Engineer: The binder covers a few strands and the neighboring loops of a cupin type-2 domain-containing protein from Chloroflexota.

The target sequence is MPIQAKNSEVSARSIKVVEGKETHGDIRMKLMMSGDQMNMLEIKYAPGAGAPLHIHQHETVCYVVEGKVRITVGEEVFELGAGDSCIHPAGIPHGIEGVEQATVLEIKSPAQAIEQFLGTTS

The starting antibody Fv is VH: EVQLVESGGGLVRPGRSLRLSCTVSGFTSDNYITSWVRQAPGKGLEWISFILSSGGGGTKEYAASVKGRFTISRDDSKNIAYLQMNSLKTEDTAVYYCTRLEYWYDGEIFLIEKIVWGQGTTVTVSS VL: DIQMTQSPSSLSASVGDRVTITCRTSQDILAFLAWYQQKPGKAPKLLIFDVDELDTGVPSRFSGSGSGTVFTLTISSLQPEDFAAYYCQQLKEAPYTFGQGTRLEIK

Computed backbone of the complex, before any changes:
Amino acid sequence: MPIQAKNSEVSARSIKVVEGKETHGDIRMKLMMSGDQMNMLEIKYAPGAGAPLHIHQHETVCYVVEGKVRITVGEEVFELGAGDSCIHPAGIPHGIEGVEQATVLEIKSPAQAIEQFLGTTS
Amino acid sequence: EVQLVESGGGLVRPGRSLRLSCTVSGFTSDNYITSWVRQAPGKGLEWISFILSSGGGGTKEYAASVKGRFTISRDDSKNIAYLQMNSLKTEDTAVYYCTRLEYWYDGEIFLIEKIVWGQGTTVTVSS
Amino acid sequence: DIQMTQSPSSLSASVGDRVTITCRTSQDILAFLAWYQQKPGKAPKLLIFDVDELDTGVPSRFSGSGSGTVFTLTISSLQPEDFAAYYCQQLKEAPYTFGQGTRLEIK
């Protein structure tokens, strides 16, 4: 596992699906660090781009590097700008949308079981 | 660099069995899907089975055309996947490819890192 | 099972032409679509995954688009080495079915 990454050397990927739901707008993601217990992602949202409400069983901590996002956690909706942060508790519906071009860092736990995602049957 | 080499193909009579092997070399992650895909002469590609890595829970799936007759398995100590083919029929005649999909998944986002194919091994089932 | 239908089944074209191949699915597969190229006697080669992400080393004249149930592979300026069979595959749910294939032949 690499212990450091140069941002300019990390390839961006388009994020089209989150938890089995299609995103909207242009969302780009860089996997900046990947460890045994957590990952760090850099995610860029075009204006109006976002993921619909979804649920997962791990925590996600978000930090806004630049721009502005609208975040939903449970029934709460709020906007965060550069320097602001939030947490998405496990098992709580959440979503995020760019109010303007925005860059967000997300730190979250390792992956869950892949079988559900791949649509396997019992 | 990941490389796959299939072996074990050959000429067999209907009703007999063969075991195919897929040997994996090079650096591999612990998050992958190993599949078998076949192509009958002059025909298209048919997915027939997969097995998830232990990091993915080890689940197996089969196409209806082979379910009950074929069994996929793996030996992680040797980096080998197997396809046991029982009760072979003439319509099982094909080139059999081993494939590996390496992925990253964090409970929300699924990313394909790499899809690799072997060169194939030929199975001919005839009287 | 998710059925994958490619059109056309075969196509004749000249070097330099723009070619489009369509893959239609019987169910919504979100963005879990890959495209493969296969030359005679060879294993399939990955071109595109996740609808529009080019695999390493694939020329930029190849592009993909689509969502849901309709997807396209485009070759913007056909080269001699592009005459091959092309297949789409869905990766949303097992069985991970392929389209029936499209043969691209030189005119």

Analyst: All structures and outcomes here are computed, not measured. Numbering is sequential along each chain, and mutants are compared with the template, the best design so far.

Engineer: What about light-chain tyrosine 96 to phenylalanine, in CDR-L3? The tyrosine grazes target Leu118.

Analyst: The modelled interface is essentially unchanged, so the template stays. Phenylalanine grazes Leu118 too, suggesting the hydroxyl contributes little.

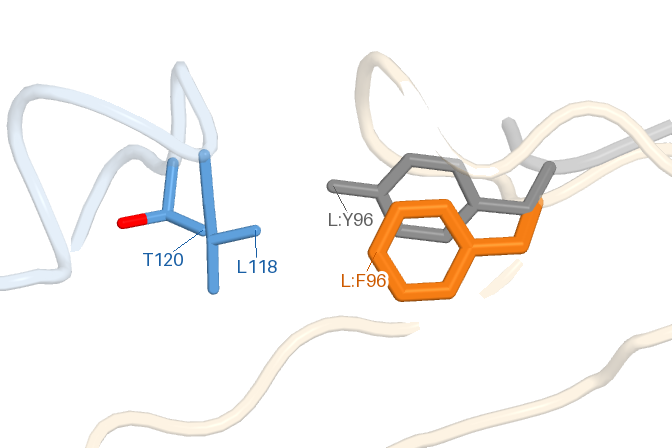
Light-chain tyrosine 96 to phenylalanine near Leu118 and Thr120, with the old side chain gray, the new orange and target residues blue. Dashes in these pictures mark polar contacts in a single prediction; the discussion ignores those that don't recur across predictions.

Engineer: And light-chain phenylalanine 32 to histidine? This CDR-L1 ring rests against target Val17 and Phe117.

Analyst: That is computed to be neutral, and is not kept. Histidine only brushes both residues, so close packing here seems dispensable in this template.

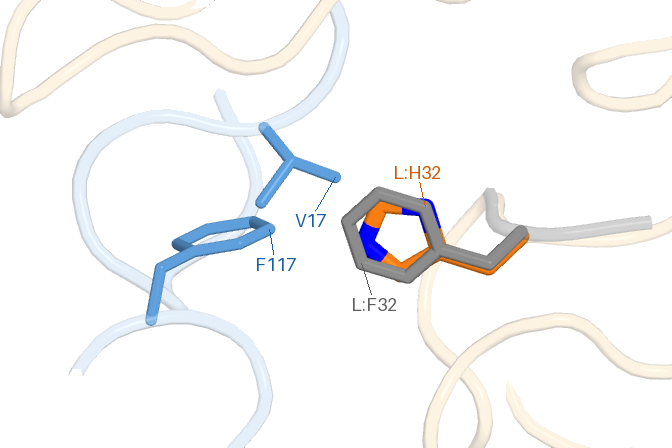
Light-chain phenylalanine 32 to histidine beside target Val17 and Phe117.

Engineer: Take heavy-chain glycine 56 to leucine, threonine 59 to serine and aspartate 106 to glutamate. On the target, the glycine skims Ile114 and Glu115, the threonine hydrogen-bonds to Glu115, and the aspartate pairs with Lys108 and makes a backbone hydrogen bond to His58.

Analyst: Together they are predicted to diminish binding. Glutamate keeps the salt bridge and leucine skims Glu115, but both hydrogen bonds disappear, which may explain the decline.

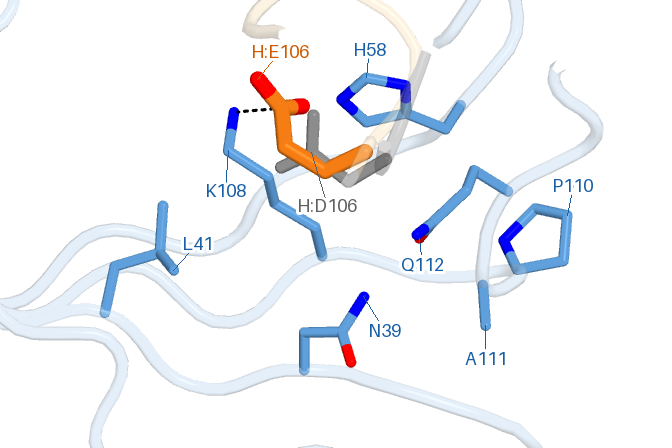
Heavy-chain aspartate 106 to glutamate near target His58, Lys108 and Ala111.

Engineer: What about heavy-chain leucine 111 to glycine with light-chain glutamate 53 to proline? The leucine lies against target Arg13 and Met29; the glutamate pairs with Lys16 and hydrogen-bonds to the Ser14 backbone.

Analyst: The modelled interface deteriorates sharply, leaving no reliable placement of the binder. Losing nonpolar packing, losing a charge or altering backbone flexibility could each be responsible.

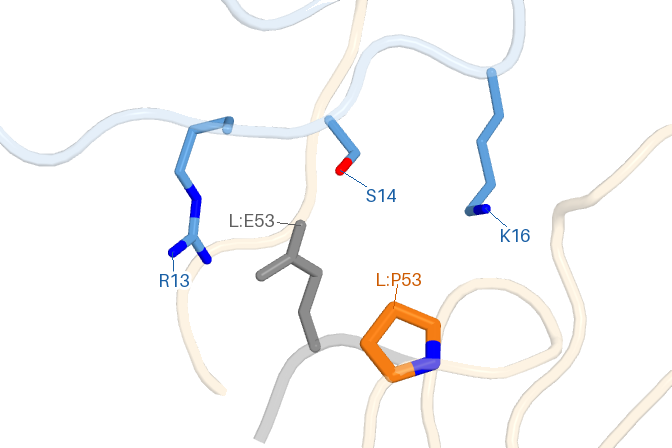
Light-chain glutamate 53 to proline beside target Arg13, Ser14 and Lys16.

Engineer: Consider heavy-chain aspartate 106 to phenylalanine, with light-chain aspartate 52 to isoleucine and alanine 94 to leucine. The aspartates pair with target Lys108 and Lys16 respectively; the alanine has no consistent partner.

Analyst: This is computed to be strongly unfavorable, with no dependable binding arrangement. Nonpolar replacements probably leave those lysines poorly compensated, though no single mutation can be blamed.

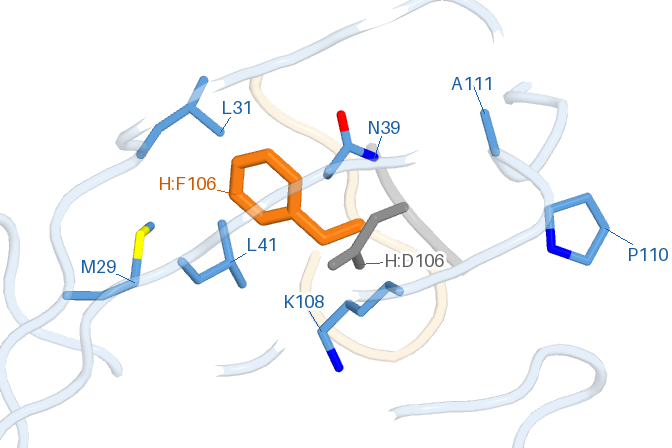
Heavy-chain aspartate 106 to phenylalanine near target Leu31, Leu41 and Lys108.

Engineer: And light-chain aspartate 52 to leucine alone, at that CDR-L2 salt bridge to target Lys16?

Analyst: It is predicted to diminish binding. Leucine touches Lys16 but cannot offset its charge, and light-chain Glu53 loses its bridge to that lysine too. Charge pairing apparently beats packing here.

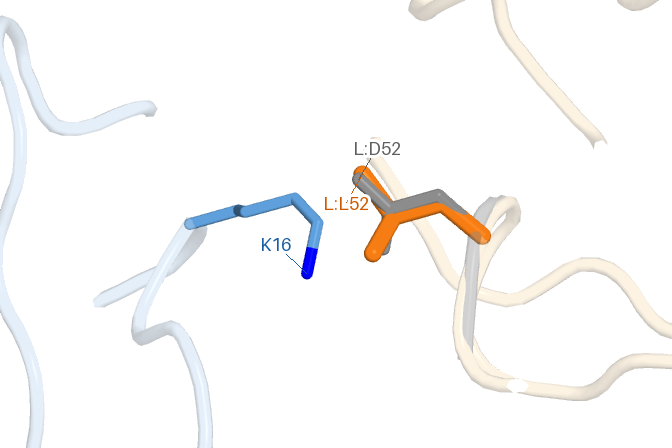
Light-chain aspartate 52 to leucine beside target Lys16.

Engineer: How does heavy-chain glycine 56 to asparagine fare? In CDR-H2, the glycine just reaches target Ile114 and Glu115.

Analyst: Predicted binding holds level, so the template stands. Asparagine settles against Ile114, but a polar amide probably gains little from a nonpolar partner.

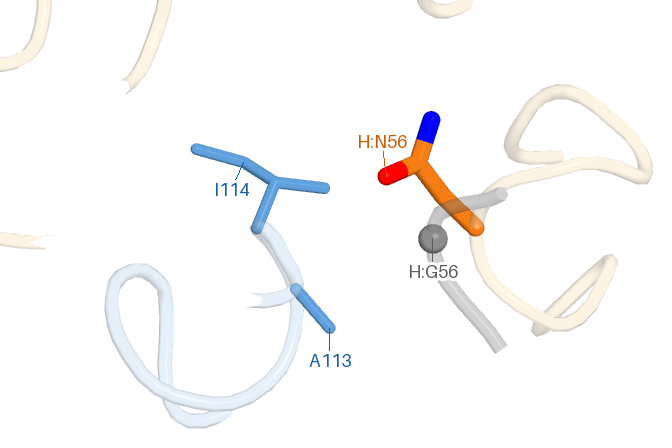
Heavy-chain glycine 56 to asparagine near target Ala113 and Ile114.

Engineer: What about heavy-chain aspartate 106 to arginine and glycine 107 to alanine, in CDR-H3? The aspartate engages target Lys108 and His58; the glycine skims several residues, including His56 and His58.

Analyst: The modelled interface deteriorates. Arginine hydrogen-bonds to target Ser34 and alanine meets Lys108, but the aspartate's salt bridge is gone, and heavy-chain Glu108 loses its hydrogen bond to target His54. Reversing the charge near a lysine is a plausible cause.

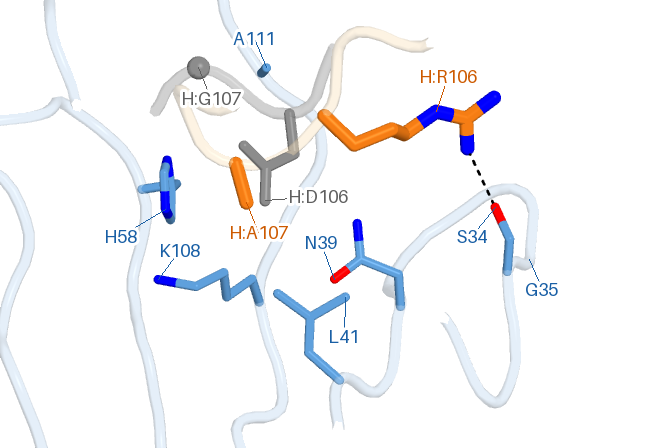
Heavy-chain aspartate 106 to arginine and glycine 107 to alanine near target Ser34, His58 and Lys108.

Engineer: Take heavy-chain tyrosine 103 to phenylalanine and phenylalanine 110 to glycine, plus light-chain tyrosine 96 to phenylalanine. Tyr103 contacts target Ile114, Phe110 contacts Ile114, Phe117 and Leu118, and Tyr96 grazes Leu118.

Analyst: The combination is predicted to boost binding and becomes the template. Heavy-chain Phe103 touches both Ile114 and Phe117, Gly110 only skims Phe117, and Tyr105 gains target Gln116. Light-chain Phe96 has no regular contact and was neutral alone, which points toward the heavy-chain pair. Removing a bulky ring may let this target loop resettle.

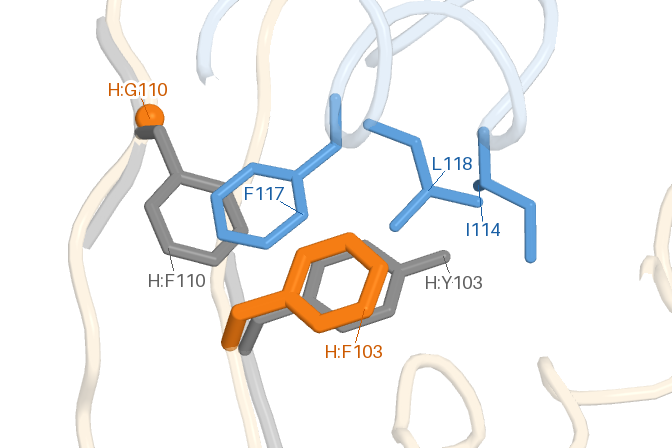
Heavy-chain phenylalanine 110 to glycine and tyrosine 103 to phenylalanine beside target Ile114, Phe117 and Leu118.

Engineer: What about heavy-chain tyrosine 105 to phenylalanine, glycine 110 to serine and leucine 111 to phenylalanine? On the target, the tyrosine touches Ala111, Gln116 and Phe117, the glycine skims Phe117, and the leucine meets Arg13 and Met29.

Analyst: They are computed to be unfavorable. Heavy-chain Phe105 shifts to Ile114, Ser110 brushes Val17 and Phe117, and Phe111 keeps the leucine's partners. Heavy-chain Trp104 also loses target Asn39, so CDR-H3 may fit less well overall.

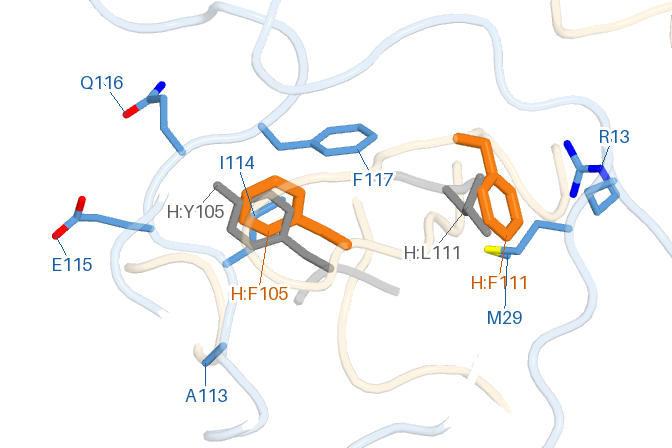
Heavy-chain tyrosine 105 to phenylalanine and leucine 111 to phenylalanine near target Arg13, Met29, Ile114 and Phe117.

Engineer: And heavy-chain glycine 55 to phenylalanine, tyrosine 105 to histidine and glycine 107 to proline? Gly55 grazes target Ile114, Tyr105 touches Ala111, Gln116 and Phe117, and Gly107 grazes Glu19 and Ala111.

Analyst: Here the modelled interface deteriorates severely, and the binder's position becomes uncertain. Replacing glycines may restrict the loop shapes, but there are no trustworthy contacts to confirm that.

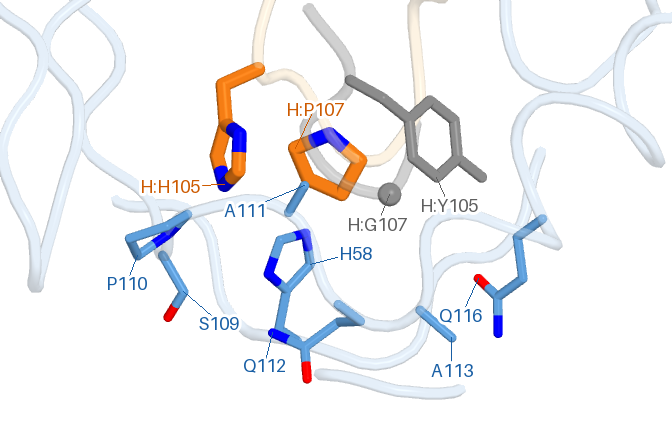
Heavy-chain tyrosine 105 to histidine and glycine 107 to proline, overlaid on the template's pose near target His58, Ala111 and Gln116.

Engineer: Consider heavy-chain leucine 52 to arginine with light-chain aspartate 50 to threonine. The leucine contacts target Ile114, Glu115 and Leu118; the aspartate pairs with Arg13 and makes a backbone hydrogen bond to Lys16.

Analyst: The modelled interface improves, and both mutations enter the template. Arginine hydrogen-bonds to Gln116 and the backbone of Leu118 and Gly119, while heavy-chain Gly56 and Thr59 also bond to Gln116. Threonine merely brushes Lys16. Arginine's long reach and multiple donors plausibly suit this loop, though neither mutation appears alone.

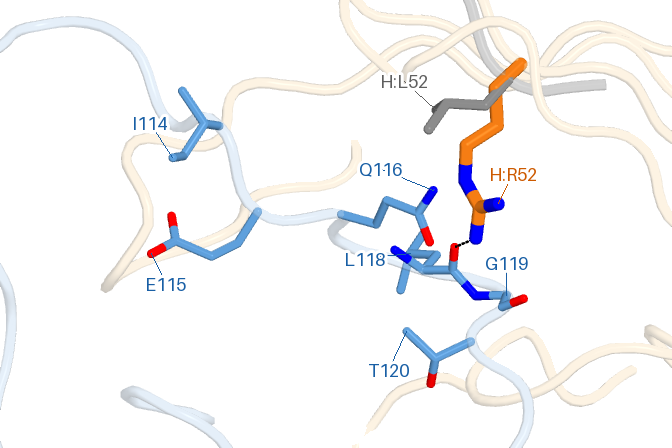
Heavy-chain leucine 52 to arginine beside target Gln116, Leu118 and Gly119.

Engineer: What about light-chain phenylalanine 32 to tyrosine? The ring now sits against target Val17, Phe117 and Leu118.

Analyst: It is computed to be favorable and is carried forward. Tyrosine keeps the same partners and heavy-chain Trp104 loses target Met29, so the contacts do not explain the gain.

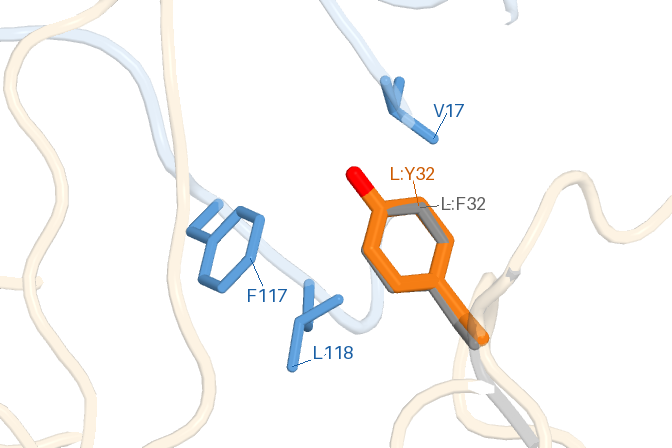
Light-chain phenylalanine 32 to tyrosine beside target Val17, Phe117 and Leu118.

Engineer: And heavy-chain glycine 110 to leucine? The glycine lightly touches target Phe117.

Analyst: That is predicted to diminish binding, so glycine stays. Leucine meets Glu115 and Leu118, while heavy-chain Arg52 trades its hydrogen bonds to Gln116 and Gly119 for a salt bridge with Glu115. The added bulk seems to displace the target loop.

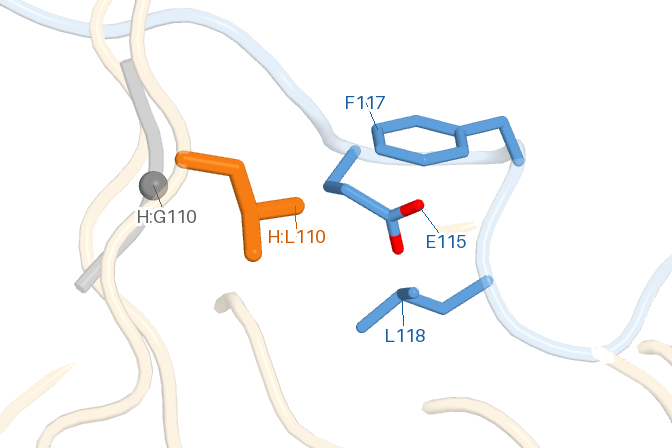
Heavy-chain glycine 110 to leucine near target Glu115, Phe117 and Leu118.

Engineer: Which design comes out best?

Analyst: The one with heavy-chain Arg52, Phe103 and Gly110 and light-chain Tyr32, Thr50 and Phe96. Its interface is confidently modelled and predicted to be far better than the starting one.

Its sequence is VH: EVQLVESGGGLVRPGRSLRLSCTVSGFTSDNYITSWVRQAPGKGLEWISFIRSSGGGGTKEYAASVKGRFTISRDDSKNIAYLQMNSLKTEDTAVYYCTRLEFWYDGEIGLIEKIVWGQGTTVTVSS VL: DIQMTQSPSSLSASVGDRVTITCRTSQDILAYLAWYQQKPGKAPKLLIFTVDELDTGVPSRFSGSGSGTVFTLTISSLQPEDFAAYYCQQLKEAPFTFGQGTRLEIK

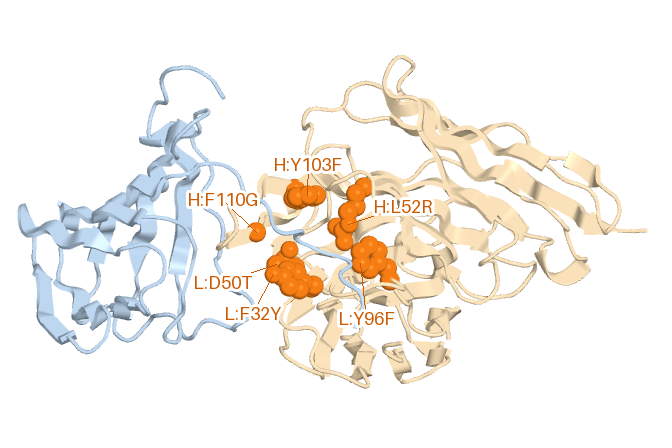
The final complex, with the target pale blue, the binder pale orange and side chains differing from the start as orange spheres.

Engineer: What does this target want from a binder?

Analyst: The predictions favor acidic side chains facing its lysines: heavy-chain Asp106 and Glu108 at Lys108, and light-chain Asp52 at Lys16. Heavy-chain Glu108 also hydrogen-bonds to target His54 and His56, and light-chain Glu53 pairs with Arg13.

They favor aromatic or aliphatic cover for nonpolar patches: heavy-chain Trp104 at target Leu31 and Leu41, Leu111 at Met29, and Phe103 and Tyr105 at Phe117, joined by light-chain Tyr32. The target's loop from Gln116 to Gly119 appears to suit a long hydrogen-bond donor at heavy-chain 52, with glycine at 110 leaving room.

They argue against bulk at heavy-chain 110 and a nonpolar residue at light-chain 52. Replacing heavy-chain Asp106, Tyr105 or Gly107 also looks risky, although that evidence comes only from combined mutations.